# Side-chain replacements in a minibinder against a tautomerase-like domain

A lone tyrosine, set in a loop beside a helical surface, was the only aromatic residue of the binding site. The target was a tautomerase cis-CaaD-like domain-containing protein from Chlamydomonadales, and the binder was a 92-residue minibinder. All structures and binding outcomes described here were computed, and none was measured.

Target sequence: MPVITITVNKPAALDVKKSLSKGLTELVATECRVPTTHVHVLITDNAFFSFGDDHEKAAAYVTVRSSAQQIQPEARRNLVADLVAAMKTAFPDLDAYRINTMFEELPVENIAVGAHIATFAKGPTGSARNSAGGVGGVGGLRHEGAGGADH

Starting binder: MKSPEELLGDLARYLRSKAERLRAAGATEAELEAFNQEMRGIQSDFIRARDRIFADGEVSEDKYYAFFDALADANGAALQIYFRYLAEVEAR

Co-folded model of the target and the binder:
Amino acid sequence: MPVITITVNKPAALDVKKSLSKGLTELVATECRVPTTHVHVLITDNAFFSFGDDHEKAAAYVTVRSSAQQIQPEARRNLVADLVAAMKTAFPDLDAYRINTMFEELPVENIAVGAHIATFAKGPTGSARNSAGGVGGVGGLRHEGAGGADH
Amino acid sequence: MKSPEELLGDLARYLRSKAERLRAAGATEAELEAFNQEMRGIQSDFIRARDRIFADGEVSEDKYYAFFDALADANGAALQIYFRYLAEVEAR
Repeated sequence: MPVITITVNKPAALDVKKSLSKGLTELVATECRVPTTHVHVLITDNAFFSFGDDHEKAAAYVTVRSSAQQIQPEARRNLVADLVAAMKTAFPDLDAYRINTMFEELPVENIAVGAHIATFAKGPTGSARNSAGGVGGVGGLRHEGAGGADH
Repeated sequence: MKSPEELLGDLARYLRSKAERLRAAGATEAELEAFNQEMRGIQSDFIRARDRIFADGEVSEDKYYAFFDALADANGAALQIYFRYLAEVEAR
């Protein structure tokens, strides 16, 4: 469940934010091998902050949160390039070197989807296979005996 | 600070990665060849930007930042083309 949080010190129109969110959702879903419905984008425009002791020029902070090892090193390089390119399209006055991206990983036990703690497959490929709703189970309407592939 | 040559390598890897993503999405060999032709155009433009920015042989912080912005612009152009091809592939 990748979550992208963007803070930028310039205002953005709603249609700009929608377009940025849609583009990033598709790019992150591709690189993380998850459905677009599992990607979340938060955009805070018109924030005050200083970047390199300069609060006048456009600047942005981006945080990409995911489960541990969900985003491999090659995917991180691609996502940084994607994020910088998409941000410059949304904010033409934003210089690339004034966009910082941080990747934060969380243990799966620290991630909840609704009322349930997320769980992932135990294998090294768990990031692409795990989704909201956890291991093998279906929603509470399906009793595990009825839909159970050996719960 | 990465050298101009290292930034050329970064672009090449990014463009190759987008081609790989199109192939994984189901792009045909003809679509991939056309996409890669457009990517070669982006690389040529970026090489000309390198030659223009560093014409006097000096690598300064200002020139580095200008080239870093040029890299971001090249990535943006590639990304727009990528989405165009991806839309065609997914419409099939």

The binder met the target through helices 1 and 3. Each variant was built from, and compared with, the best design up to that point, called the working design.

## 1. Y14P+K18E

If tested, Y14P+K18E would be expected to fall far behind the working design. In binder helix 1, Y14 had rested against target A81 and D82 and hydrogen-bonded to D82, while K18 had formed a salt bridge with that aspartate. The variant could not be placed reliably. Proline may have distorted the helix and glutamate may have repelled D82, but these effects could not be separated.

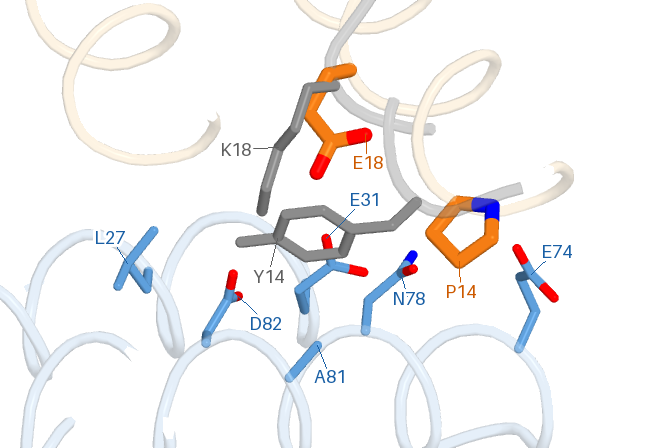
Y14P+K18E laid onto the earlier pose near target A81 and D82, with old side chains gray, new ones orange and target residues blue. The close-ups each come from a single predicted structure, whose polar contacts are dashed; the text goes by what most predictions agree on, which may be fewer bonds.

## 2. K18Y+L79N

Checked in silico, K18Y+L79N looked like a large downgrade, with no dependable binding arrangement. Tyrosine removed a positive charge facing target D82, and asparagine put a polar amide where binder L79, in helix 3, had touched target L27. Either loss could have contributed.

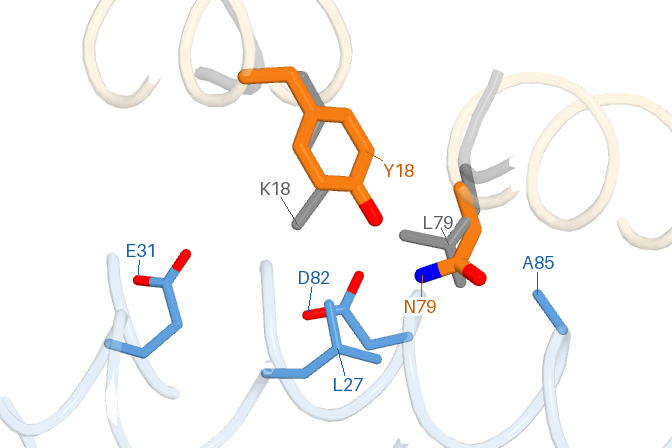
K18Y+L79N laid onto the earlier pose near target L27 and D82.

## 3. S17T+Y82Q

In the S17T+Y82Q variant, predicted recognition of the target was poorer. Binder S17 had hydrogen-bonded to target N78, whereas threonine only leaned against it. Binder Y82, in helix 3, had grazed target L27 and T30, and glutamine kept no lasting contact. The binder also shifted position, further obscuring the cause.

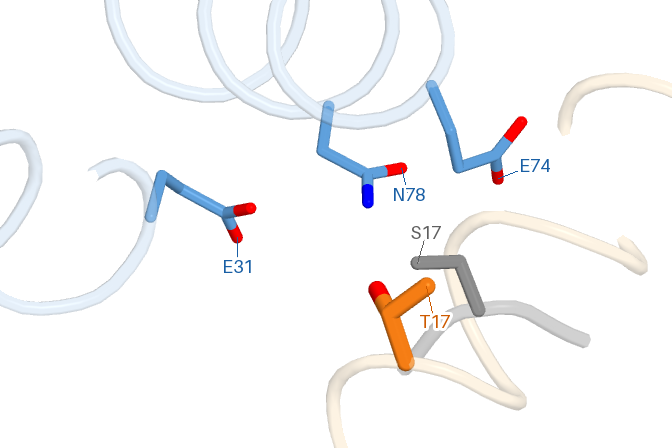
S17T near target E31 and N78.

## 4. R21H+D69M

The computed effect of R21H+D69M on binding was detrimental. In helix 1, histidine retained R21's contact with target T30 but only touched E31, losing the salt bridge. In helix 3, methionine lay along target D95, A96 and Y97, giving up D69's salt bridge with K88 and hydrogen bond to the A96 backbone. The added packing apparently did not repay these polar losses.

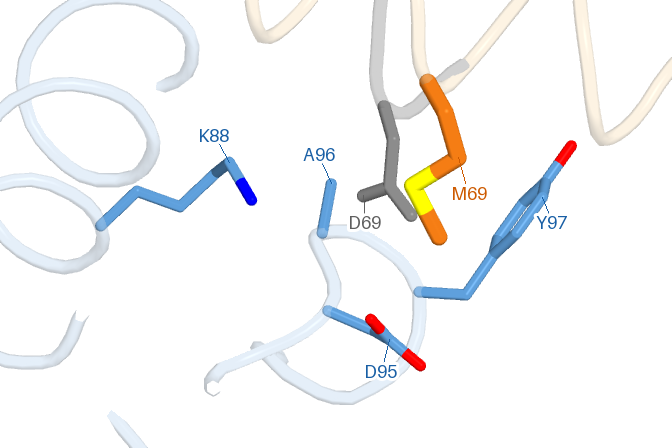
D69M near target K88, D95, A96 and Y97.

## 5. D69N

D69N was predicted to come out ahead and became the working design. Binder D69 had paired with target K88 but also lain close to the like charge of target D95. Asparagine gave up that pairing, kept the hydrogen bond to the A96 backbone, and both touched and hydrogen-bonded to D95. A similarly sized amide probably helped by turning repulsion into attraction. Elsewhere, binder E90 now approached the like-charged target E26.

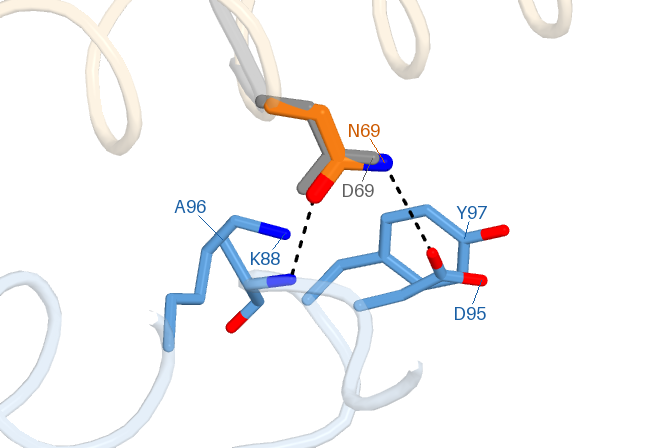
D69N near target K88, D95 and A96.

## 6. S17Q+K18R

In the models, S17Q+K18R looked like a severe downgrade. Arginine preserved the salt bridge with target D82, but glutamine scarcely reached target N78, losing serine's hydrogen bond. Binder Y14 also lost its packing and hydrogen bond with D82. The larger side chains may have disturbed the seating of helix 1, and new contacts, including a hydrogen bond from binder R13 to N78, did not appear to compensate.

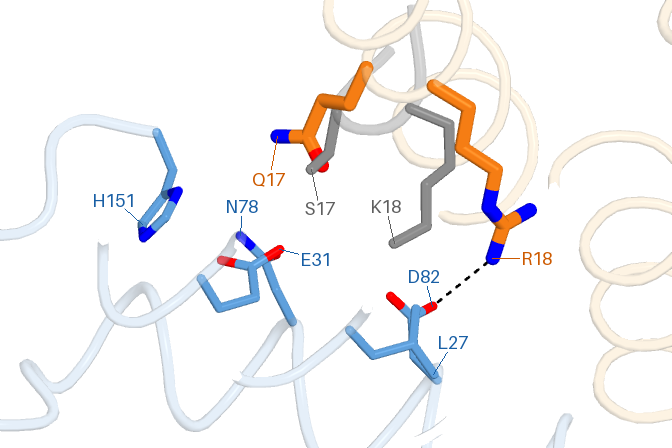
S17Q+K18R near target N78 and D82.

## 7. F68W+N75Y

With F68W+N75Y, modelled recognition was better, and both helix 3 replacements were carried forward. Tryptophan kept phenylalanine's contact with target Y97 but not with A96. Binder N75 had only brushed target A81 and A85, whereas tyrosine settled onto A81. Binder L79 also gained contact with A85, although binder D73 lost a salt bridge with target K88. Broader cover of the alanine surface was a plausible benefit, though neither replacement could be credited from this comparison.

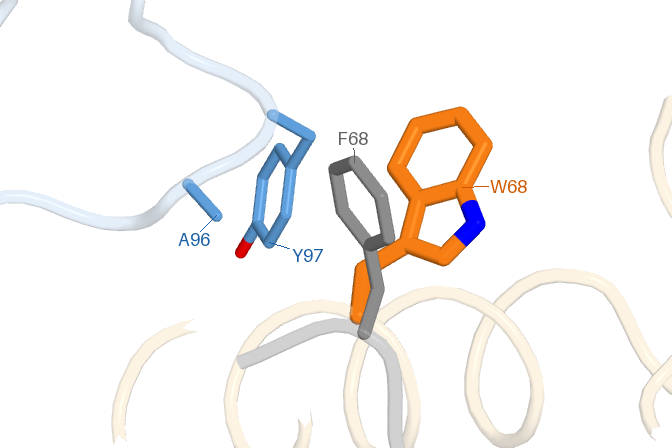
F68W near target A96 and Y97.

## 8. Y75N

The predicted effect of the reversion Y75N was unfavorable. Asparagine again made only glancing contact with target A81 and A85, and binder L79 withdrew from A85, while the salt bridge from binder D73 to target K88 returned. Since W68 was retained, this isolated a contribution from Y75, whose ring probably covered the small nonpolar side chains better than an amide could.

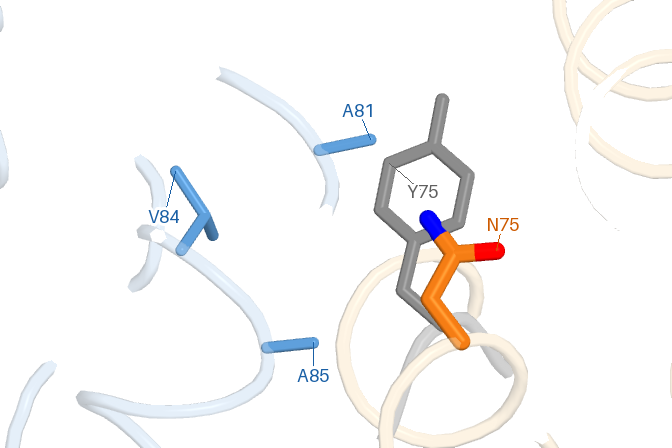
Y75N near target A81, V84 and A85.

## 9. S17L+E90R

S17L+E90R was expected to outperform the working design and replaced it. Leucine exchanged serine's hydrogen bond to target N78 for packing against that residue. In helix 3, arginine converted the like-charge approach to target E26 into a salt bridge. Binder D73 regained target K88, and binder Q80 met target T89. The charge reversal offered a natural explanation, but its share of the gain was not isolated.

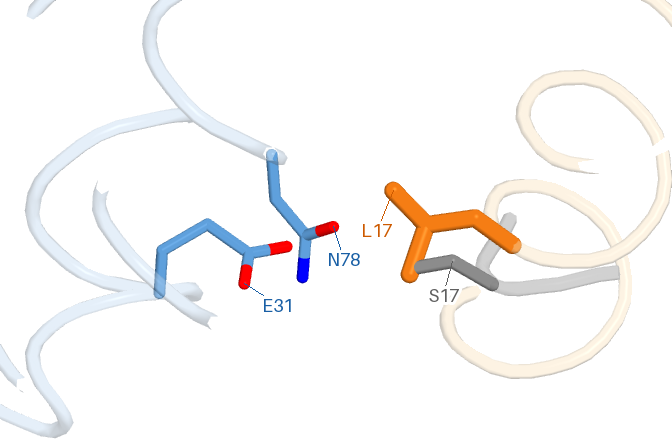
S17L near target E31 and N78.

## 10. K18H

Computationally, K18H looked like a wash, and lysine was kept. Histidine barely reached target D82, but binder R21 formed a salt bridge with that aspartate while leaving target T30, and binder Y14 gained contact with target A85. The lysine's salt bridge thus seemed replaceable, perhaps because a neighboring positive charge could take over.

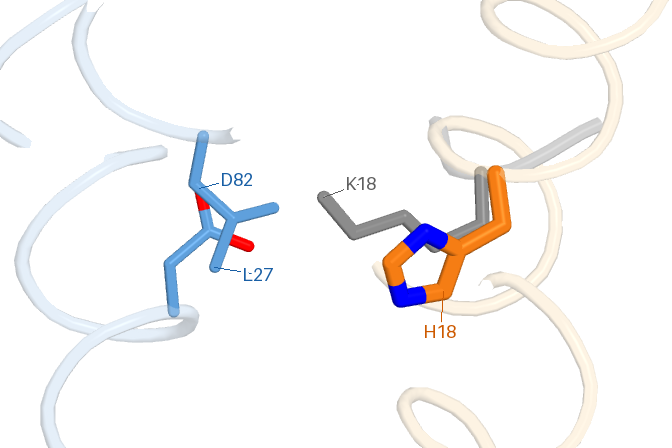
K18H near target L27 and D82.

## 11. F83R

In the F83R variant, predicted recognition was weaker. Binder F83, in helix 3, had covered target G23, E26 and L27, whereas arginine offered only a hydrogen bond to the G23 backbone. Binder Q80 also lost target T89, and binder L86 lost E26. A flat ring probably suited the shallow surface around the glycine better than a flexible, charged chain.

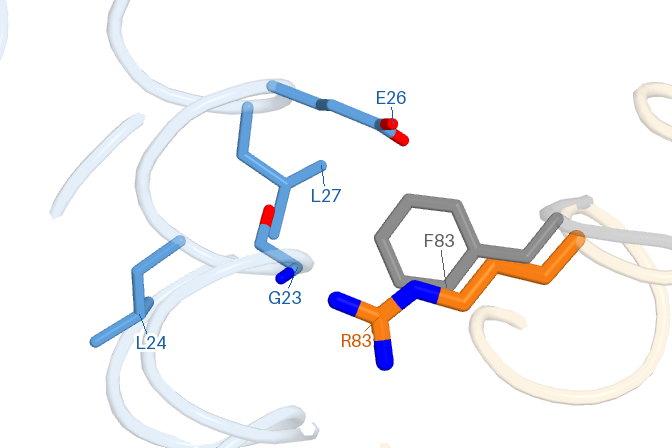
F83R near target G23, E26 and L27.

## 12. K18E+R21L

The modelled effect of K18E+R21L was strongly detrimental, and no trustworthy complex emerged. Binder K18 had paired with target D82, and binder R21 had paired with target E31 while touching T30. Both positive charges were removed and a negative one added. Unlike in K18H, no arginine remained at position 21 to take over at D82, which may explain the severity.

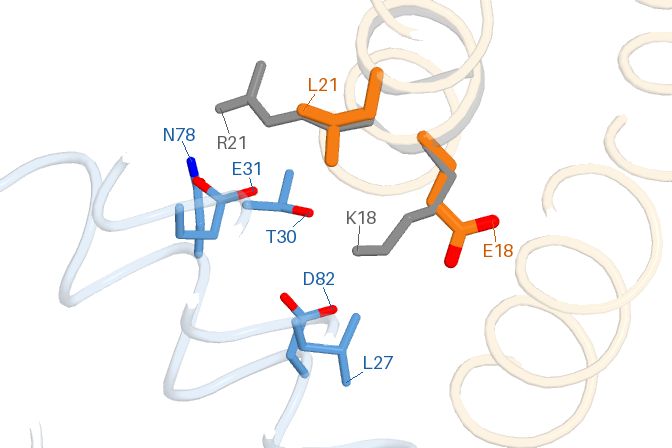
K18E+R21L laid onto the earlier pose near target T30, E31 and D82.

## 13. Y14H

Y14H was predicted to trail the working design by a wide margin. Histidine still hydrogen-bonded to target D82 but lay against N78, abandoning tyrosine's packing on A81 and D82. Helix 3 also loosened, as binder D73, Y75 and Q80 lost contacts with target K88, A85 and T89, respectively. The hydrogen bond alone seemed insufficient, and the larger ring probably helped seat the whole binder.

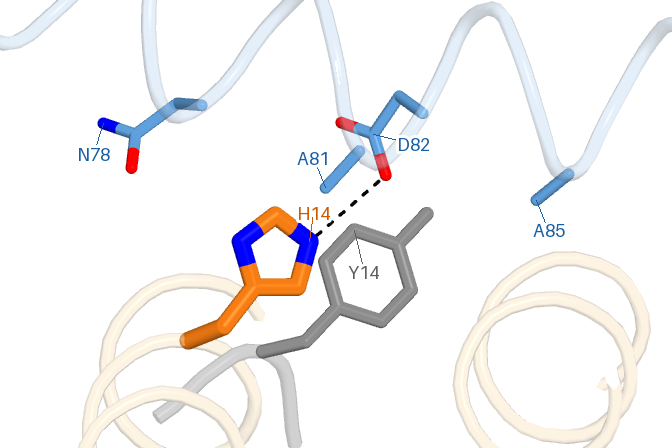
Y14H near target N78, A81 and D82.

## 14. L86V

In silico, L86V looked like an even trade and was not adopted. Binder L86, in helix 3, had rested on target E26. The shorter valine made no persistent contact, and binder F83 also lost E26. Packing against this glutamate apparently contributed little.

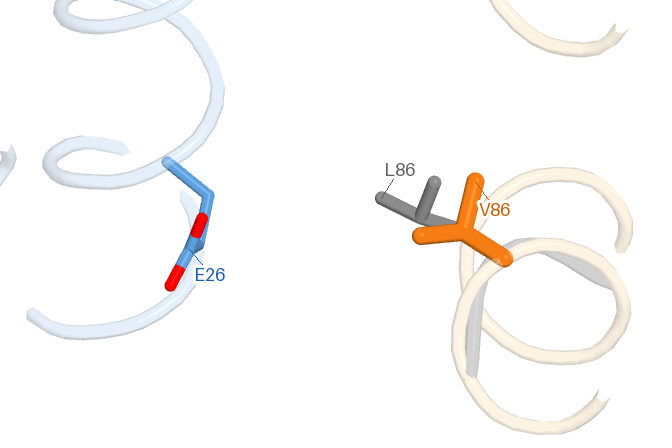
L86V near target E26.

## 15. L17M

In the L17M variant, computed recognition was intact, and leucine stayed in the working design. Methionine lay against target N78 as leucine had, suggesting that either nonpolar chain could supply this contact.

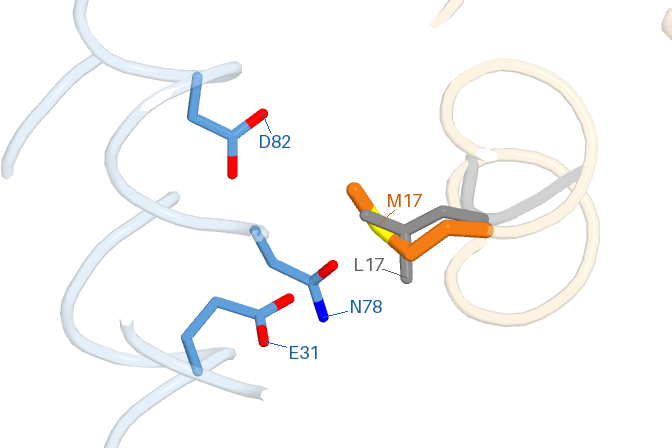
L17M near target E31, N78 and D82.

## 16. N69Y

The predicted effect of N69Y on binding was highly unfavorable. Tyrosine touched target K88 and D95 and hydrogen-bonded to K88, but lost asparagine's hydrogen bonds to D95 and the A96 backbone. The loop seemed to favor a compact polar partner over bulk, consistent with the earlier variant containing methionine here.

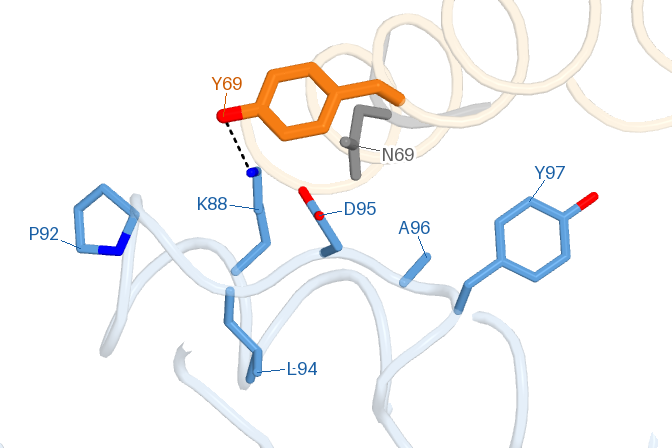
N69Y near target K88, D95 and A96.

## What the predictions favored

The best design came from variant 9 and carried S17L+F68W+D69N+N75Y+E90R. Its interface was modelled with confidence, and it was predicted to bind far better than the starting design.

Final binder: MKSPEELLGDLARYLRLKAERLRAAGATEAELEAFNQEMRGIQSDFIRARDRIFADGEVSEDKYYAFWNALADAYGAALQIYFRYLAEVRAR

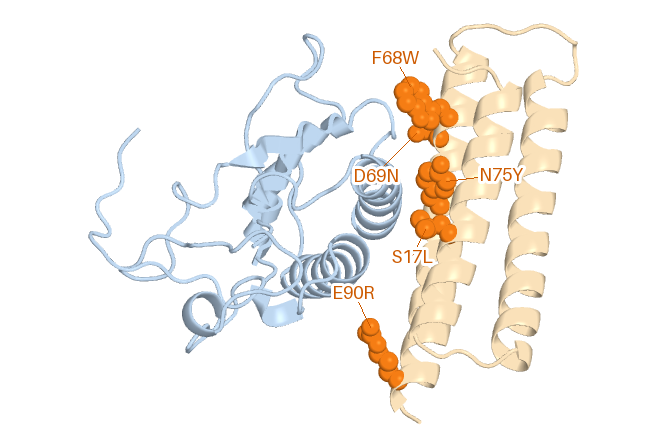
The final complex, with the target pale blue, the binder pale orange and side chains differing from the start shown as orange spheres.

The predictions favored aromatic cover of the target's small residues, with binder Y14 on A81 and D82, Y75 across A81, V84 and A85, and F83 over G23 and L27. At the target loop, they favored a small neutral amide at binder position 69, able to hydrogen-bond to D95 and the A96 backbone. Binder L79 against target L27, A85 and A86, and W68 against Y97, extended the nonpolar surface, although neither was tested alone.

Around this core, the favored design matched charges, with binder K18, R21 and R90 facing target D82, E31 and E26, and binder D73 facing K88. Binder position 17 accepted leucine or methionine, 18 tolerated histidine with R21 present, and 86 tolerated valine. The models argued against exchanging the rings at 14, 75 and 83 for smaller or charged side chains, and against acid or bulk at 69. Less directly, since the evidence came from paired replacements, they discouraged proline in helix 1, a polar residue at 79, and stripping the positive charge that faced target E31 and D82.